Side-chain replacements in a minibinder against a DUF306 protein

The target was a DUF306 domain-containing protein from Croceivirga radicis.

Target sequence: MADKNAKQEAKKIEIDPKKKATKTEVGTANIHDIWILERIDNVAANEVFTNKEAPFLEVNTKTKRLMGTTGCYEYYSNLKLDGHKISLSEFVSMEKACNQELSIEKEFLNQLKQIDSFSVAPLKLIFSTKEKNILEFKKVD

Starting binder sequence: VQDFSGGNREFNEEMRRAYRQFKRDFQELLRQRRRASGERRRELEDRMARAYDGYIRRLKELMREKERRRQ

Folding the sequences together gives this model.
């Protein structure tokens, strides 16, 4: 596995990986990961998710599932990837006990349910919707 | 943010019950997953997927039953 920064990350937890080169580094190679919302429609997440964690999501391309939390909601969905296209189906959300205002979390979930395309780089994931909403995420650690 | 209003009272009650059952099961598995690692974590993820699949199947059954009653 060719990891461009493996030796520099120096956490010494993975060392040897003269593994086969991956064919996934070109298209969807890095979307399989955990991501934290950084911006929603060009507004910084920490400005609108005040006093709470920004939403995060996990993309699992092996099981074709997407899940995460907004703070007061947990969510789970099937996902389908095709080139730069992504779609979620049979999306479910589960409200947790919260005493916080919920409108921004509901807006995030509404946009997330409608994503139709993505772009991914080593540290950044961007979803967009047909309605031109943009969700930007950064990689966790 | 599911809305089951607008129809048969029986259908709405069944939809709400199915949701509450799924929510309890899934959120408990998720709590256990946060504490787990390795194979146990993967096992919990499989159970979460099965709870989800069962819920989706139940929703589809209820929708089909409602459609049949309109005949």
């Amino acid at each position: 596995m060719a990891d461009k920064n493996a030796k520099q990350e120096a956490k010494k937890i993975e060392i040897d990986p003269k593994k086969k080169a991956t064919k996934t580094e070109v298209g969807t190679a890095n979307i399989h990961d955990i991501w934290i919302l950084e911006r929603i429609d060009n507004v910084a997440a920490n400005e609108v998710f005040t006093n709470k964690e920004a939403p995060f999501l996990e993309v699992n391309t092996k099981t074709k599932r997407l899940m995460g939390t907004t703070g007061c909601y947990e969510y789970y969905s099937n996902l389908k990837l095709d080139g730069h296209k992504i779609s979620l189906s049979e999306f479910v959300s589960m409200e947790k006990a919260c005493n916080q205002e919920l409108s921004i979390e509901k807006e995030f979930l509404n946009q997330l349910k409608q994503i139709d395309s993505f772009s991914v780089a080593p540290l950044k994931l961007i979803f967009s919707t047909k309605e031109k909403n943009i969700l930007e995420f950064k990689k966790v650690d | 943010v599911q809305d089951f209003s607008g129809g048969n009272r029986e259908f709405n009650e069944e939809m709400r019950r199915a949701y509450r059952q799924f929510k309890r099961d899934f959120q408990e598995l998720l709590r256990q997953r946060r504490r787990a690692s390795g194979e146990r974590r993967r096992e919990l993820e499989d159970r979460m997927a099965r709870a989800y699949d069962g819920y989706i199947r139940r929703l589809k059954e209820l929708m089909r039953e409602k459609e049949r009653r309109r005949q």

All structures and outcomes here were computed, and no affinity was measured.

1. The first mutant combined A49W, Y52W and I56K in the binder's second helix. Ala49 had grazed target Arg65 and Tyr76, and Ile56 lay against Glu90. Tyr52 packed against target Tyr76, Asn78 and Val92, hydrogen bonding to Asn78 and the Glu90 backbone. The combination appeared highly detrimental to predicted binding. No reliable pose emerged, perhaps because two tryptophans crowded the interface.

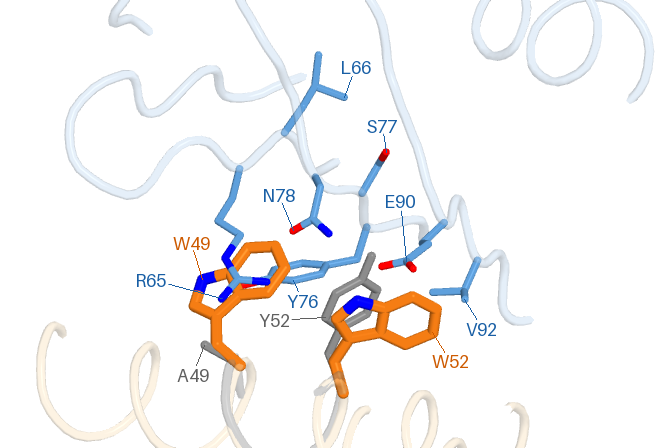
Y52W and A49W overlaid on the earlier pose near target Arg65, Tyr76 and Asn78, with old side chains gray, new ones orange and target residues blue. Each close-up shows one of several predicted models, with close polar atoms joined by dashes; the text follows the consensus of the predictions, so the two can differ.

2. Q27F, M48F and Y52F put phenylalanine at Tyr52, at Met48, which touched target Met67, and at Gln27, which touched target Met94 and hydrogen bonded to Glu74. Placed in the starting design, they shifted predicted binding very unfavorably. The pose was uncertain. Phenylalanine lacks the polar groups of glutamine and tyrosine, which may have mattered.

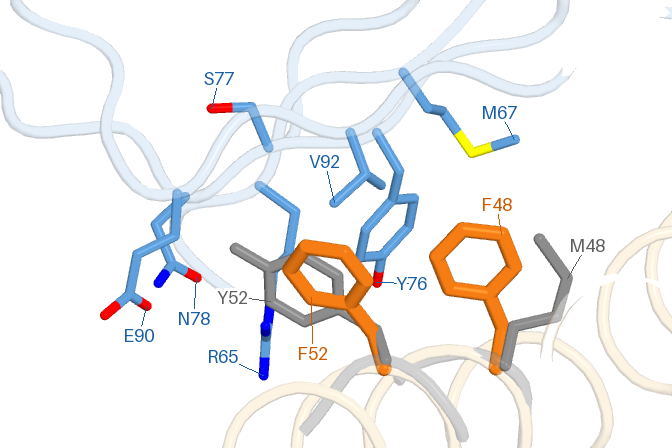
Y52F and M48F on the earlier pose, near target Met67, Tyr76 and Asn78.

3. K23E reversed a charge in the first helix, where Lys23 rested on target Met94 and hydrogen bonded to the Glu95 backbone. The mutant showed a large loss in predicted affinity, with no dependable pose. Glutamate cannot donate that hydrogen bond, a possible cost in this particular sequence.

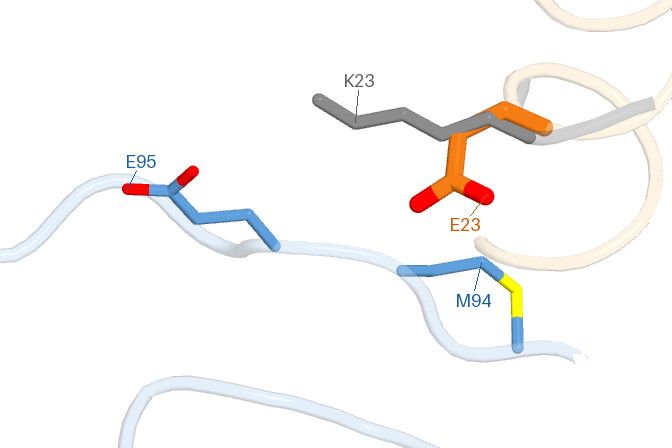
K23E on the earlier pose, beside target Met94 and Glu95.

4. K23L, L30K and Y52F changed Lys23 and Tyr52 again, along with Leu30, which lay against target Glu74. Following these replacements, predicted binding was sharply reduced. The complex could not be modelled convincingly, so any attraction between Lys30 and the target's acid remained speculative.

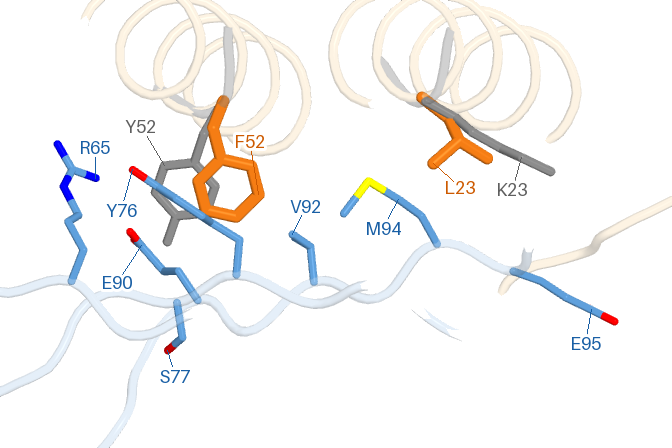
Y52F and K23L on the earlier pose, near target Tyr76, Met94 and Glu95.

5. R33P, M48L and Y52W altered Met48, Tyr52 and the first helix's Arg33, which formed a salt bridge with target Glu58 and touched Met67. The computed verdict was greatly reduced binding, without a trustworthy pose. Proline removed the charge and might have distorted the helix, though its effect was not isolated.

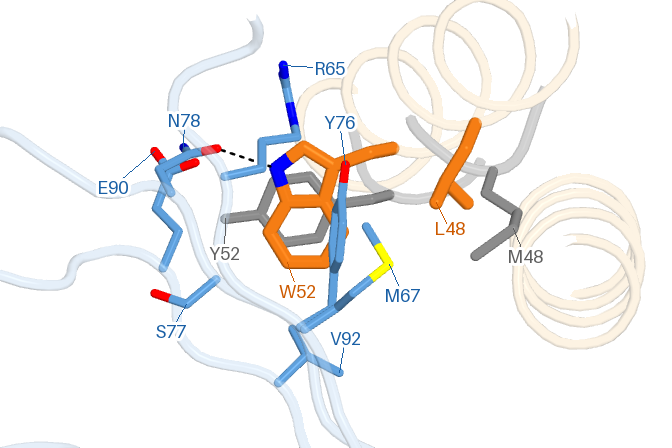
Y52W and M48L near target Met67, Tyr76 and Val92.

6. Q2R, L30Y and I56Y replaced Gln2, a loop residue without lasting target contacts, and Leu30 and Ile56, which met target Glu74 and Glu90 respectively. The set appeared very harmful to predicted binding. Its placement was unresolved, and the two tyrosines may have been awkward fits in this combination.

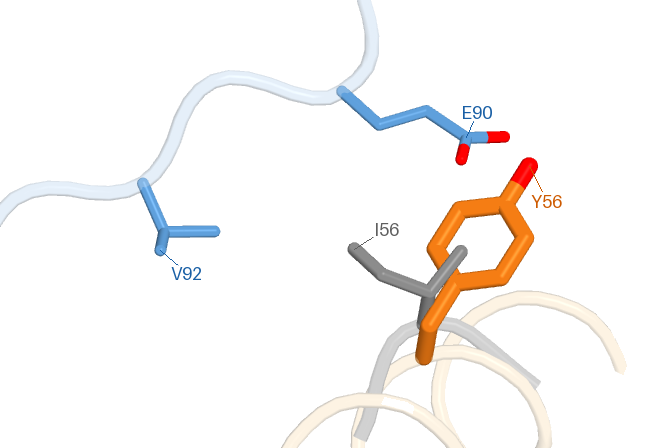
I56Y on the earlier pose, beside target Glu90 and Val92.

7. V1T, K23R and Y52N changed Val1, which had no stable partner, Lys23 at target Met94 and Glu95, and Tyr52 at target Tyr76, Asn78 and Val92. They moved predicted binding strongly in the unfavorable direction, leaving no credible pose. Arginine kept the charge, but asparagine probably could not cover the surface that a tyrosine ring did.

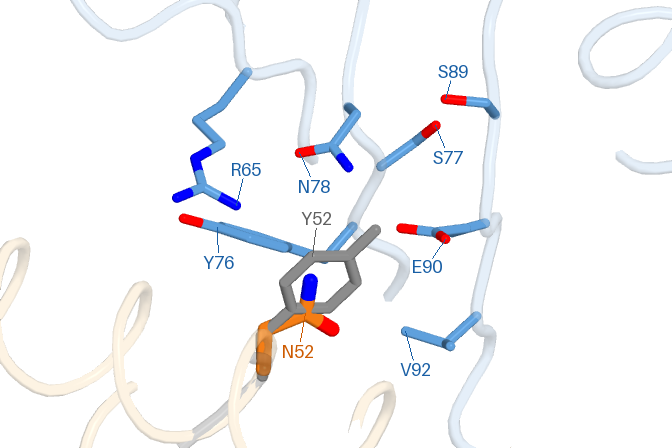
Y52N on the earlier pose, near target Tyr76, Asn78 and Val92.

8. F22I, Q27N and D53E affected Phe22, which lay on target Val92 and Met94, Gln27, bonded to target Glu74, and Asp53, salt bridged to target Arg65. Predicted affinity fell far below that of the best design so far. No firm pose was found. Each replacement kept the general chemistry, suggesting that length and shape also counted.

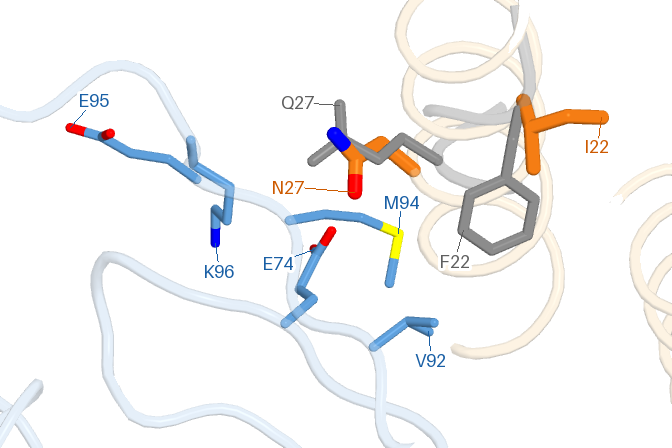
Q27N and F22I on the earlier pose, near target Glu74, Val92 and Met94.

9. V1F, M48A and D53K replaced the unengaged Val1, Met48 at target Met67, and Asp53 at target Arg65. Modelled binding was greatly weakened, and the pose was doubtful. Trimming the methionine and setting a positive charge opposite an arginine were both plausible causes.

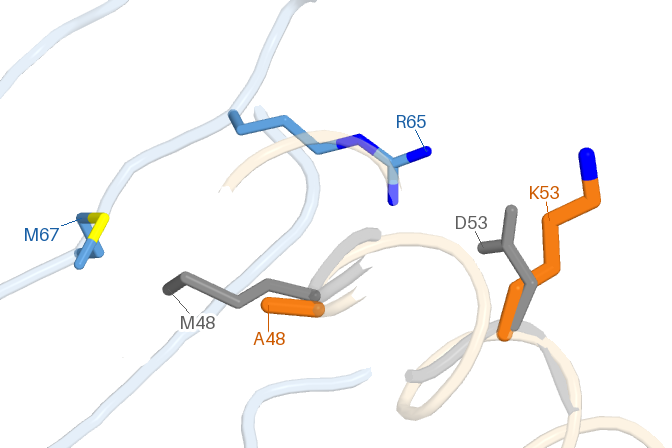
D53K and M48A on the earlier pose, beside target Arg65 and Met67.

10. Y19F removed only the hydroxyl of Tyr19, a first-helix residue hydrogen bonded to the backbone of target Ser93. The predicted verdict was much poorer binding, with no reliable pose. Since the ring remained, that hydrogen bond probably helped position the binder.

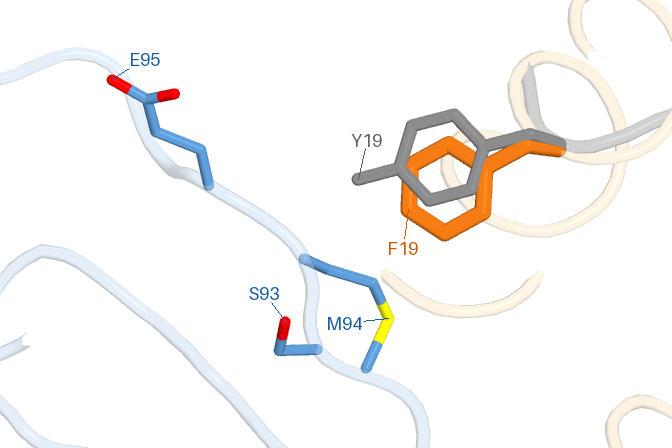
Y19F on the earlier pose, near target Ser93 and Met94.

11. R33H changed the arginine that paired with target Glu58 and leaned on Met67. It appeared strongly detrimental to predicted binding, and the binder could not be placed with certainty. Histidine, shorter and mostly uncharged, was unlikely to sustain the salt bridge.

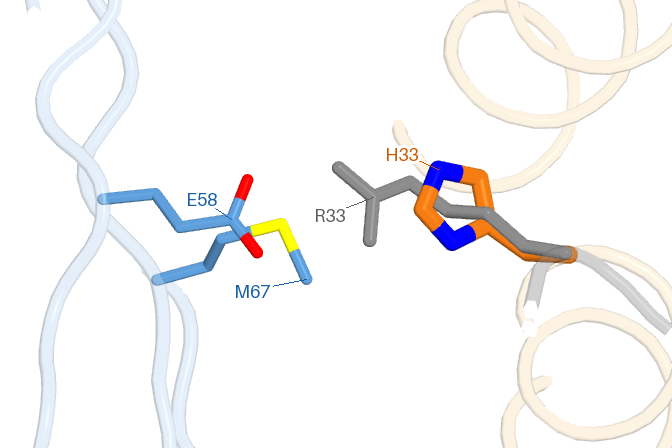
R33H on the earlier pose, beside target Glu58 and Met67.

12. A49G removed the methyl group of Ala49, which only brushed target Arg65 and Tyr76. It shifted predicted binding very favorably and was carried forward. Gly49 still only skimmed those residues, and binder Arg34 lost a salt bridge to target Glu74, so the contacts offered no clear explanation. Extra room may have let the helix settle better, consistent with the earlier setback when tryptophan was tried here alongside other replacements.

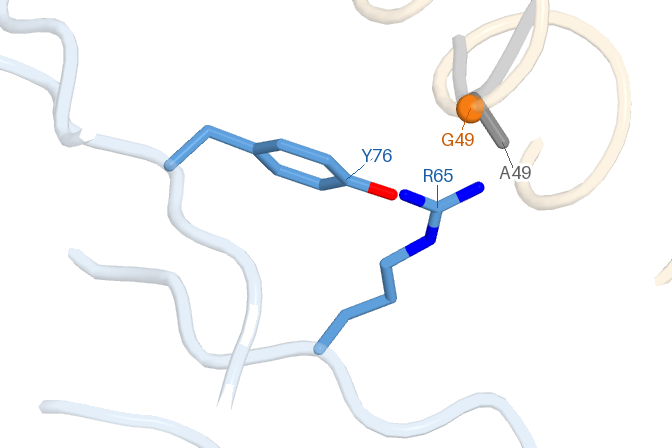
A49G beside target Arg65 and Tyr76.

13. F22V, R33M and Y52R were made in the Gly49 design. Phe22 covered target Val92 and Met94, and Arg33 paired with Glu58. Tyr52 now packed against target Tyr76, Ser77, Asn78, Glu90 and Val92, bonding to the backbone at Asn78, Ser89 and Glu90. The mutant showed a steep loss in predicted affinity and no convincing pose, plausibly because two rings and a salt bridge were sacrificed together.

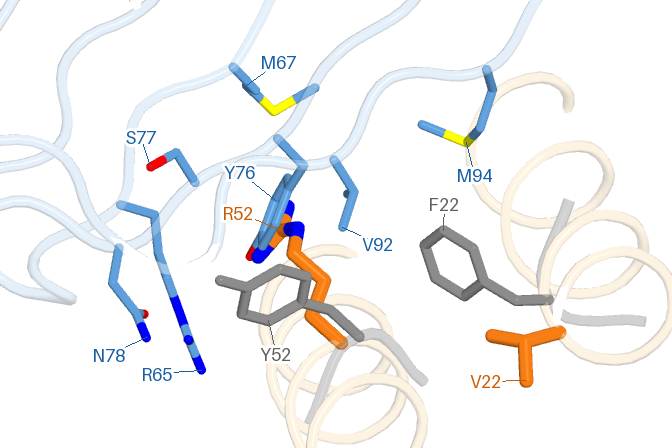
Y52R and F22V on the earlier pose, near target Tyr76, Val92 and Met94.

14. Y19V, K23H and F26W replaced three binder residues surrounding target Met94. Tyr19 and Lys23 also bonded to the target backbone, while Phe26 touched target Tyr76. Following these replacements, predicted binding was much reduced, and the pose was unsettled. Losing the Tyr19 hydroxyl probably contributed, as Y19F had suggested.

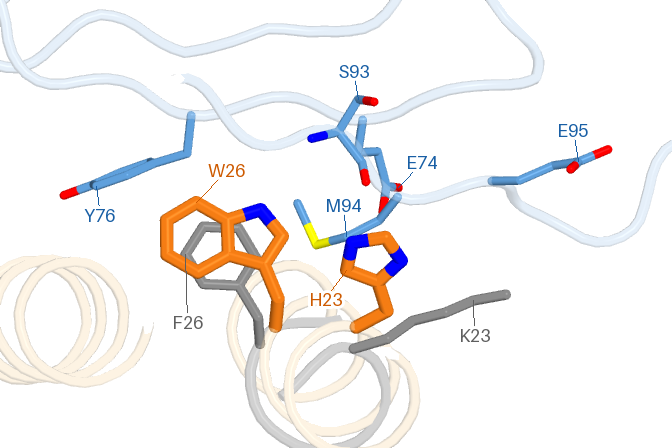
K23H and F26W on the earlier pose, near target Tyr76, Met94 and Glu95.

15. K23N, F26W and Y52L changed Lys23 and Phe26, both on target Met94, and Tyr52, on Tyr76 and Val92. The computed verdict was far weaker binding. The binder took a different pose: Asn23 bonded to target Arg65, Trp26 touched Tyr76, and Leu52 met Glu74, Tyr75, Tyr76 and Met94. The new side chains apparently could not maintain the original arrangement.

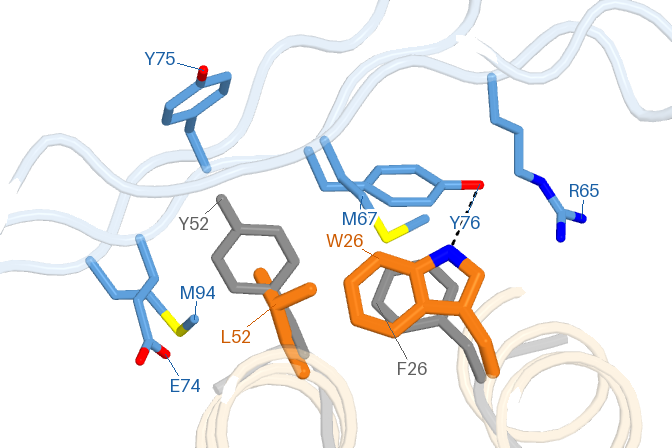
Y52L and F26W with the old binder overlaid on the new pose, near target Glu74, Tyr76 and Met94.

16. E13P, K23E and L59M replaced Glu13 and Leu59, neither in steady contact with the target, and Lys23, at target Met94 and Glu95. Together they appeared highly beneficial to predicted binding and were kept. Glu23 still touched Met94 but lacked the backbone bond, while Pro13 and Met59 made no lasting contacts. Binder Val1 gained packing against target Leu88, Ser89 and Phe91, and Tyr55 lost its contact with Val92. Proline might have redirected the N-terminal segment, but no single replacement could be credited. K23E alone had fared badly in the starting design, so its effect seemed to depend on context.

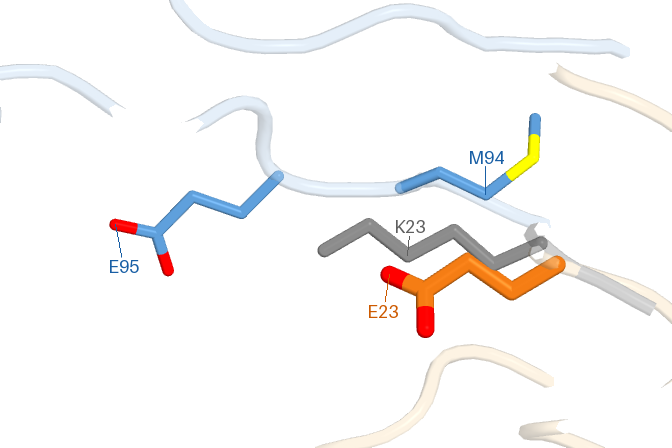
K23E beside target Met94 and Glu95.

17. F4I changed a loop residue that, in the best design so far, rested on target Glu90 and shared a backbone hydrogen bond with Phe91. It shifted predicted binding unfavorably. Ile4 retained both contacts and added target Val92, while binder Gln2 and Tyr52 gained bonds to the target backbone. These gains did not explain the decline, though a flat ring may simply have fitted better.

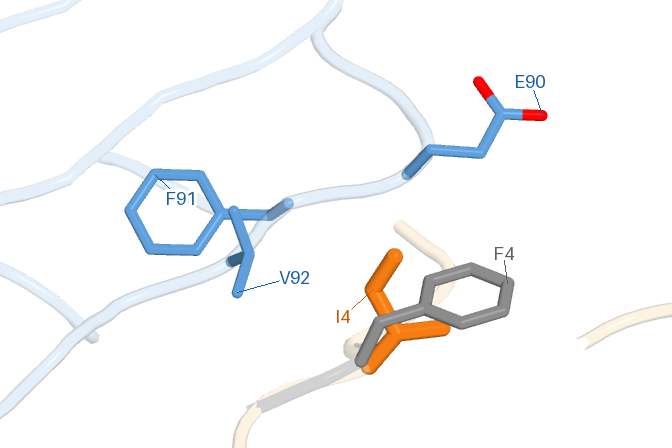
F4I near target Glu90, Phe91 and Val92.

18. Y19I, F22M and L30F replaced Tyr19, at target Ser93 and Met94, Phe22, on Val92 and Met94, and Leu30, against Glu74. The mutant showed a loss in predicted affinity. Ile19 and Met22 held no steady contacts, and binder Gln27 lost its bond to target Glu74. Phe30 additionally reached target Met67 and Gly68, binder Arg41 paired with Glu58, and Tyr55 returned to Val92. These additions apparently did not offset the losses around Met94.

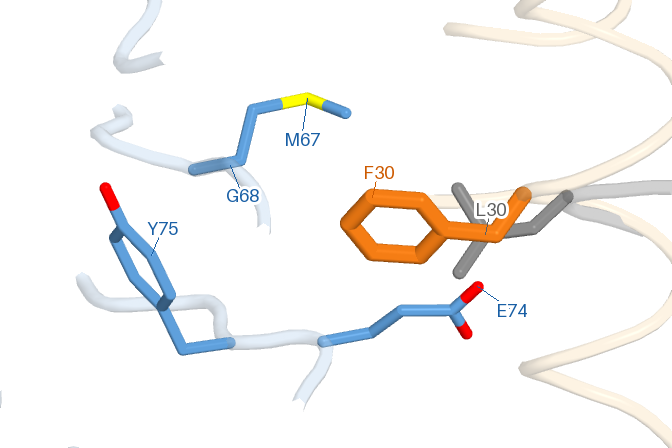
L30F near target Met67, Gly68 and Glu74.

The best design overall was mutant 16, carrying E13P, K23E, A49G and L59M. It had a confidently modelled interface and much better predicted binding than the start.

Final binder sequence: VQDFSGGNREFNPEMRRAYRQFERDFQELLRQRRRASGERRRELEDRMGRAYDGYIRRMKELMREKERRRQ

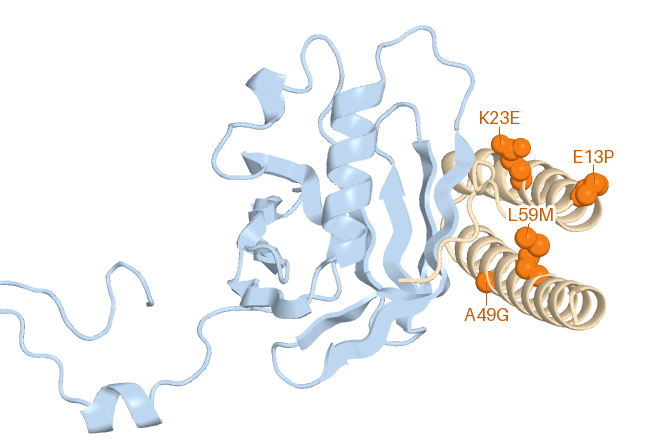
The final complex, with the target pale blue, the binder pale orange and side chains differing from the start as orange spheres.

The predictions favored covering the target's exposed strand residues Tyr76, Val92 and Met94 with aromatic side chains: phenylalanine at binder positions 22 and 26, and tyrosine at 19 and 52, where hydroxyls could reach the target backbone. Around these, the favored design paired binder Arg33 with target Glu58, Asp53 with Arg65, Lys60 with Glu90 and Gln27 with Glu74. Leu30, Met48 and Ile56 supplied further nonpolar packing. Its N-terminal loop followed the target strand around Phe91, with Val1 and Phe4 packing, Ser5 bonding to target Ser93 and Asp3 pairing with target Lys113.

The predictions also favored glycine at position 49, while glutamate at 23 was accepted only alongside other replacements. They argued against removing the Tyr19 hydroxyl, exchanging Arg33 for histidine or replacing Phe4 with isoleucine. Every mutant that altered Tyr52 fared much worse, although none altered it alone.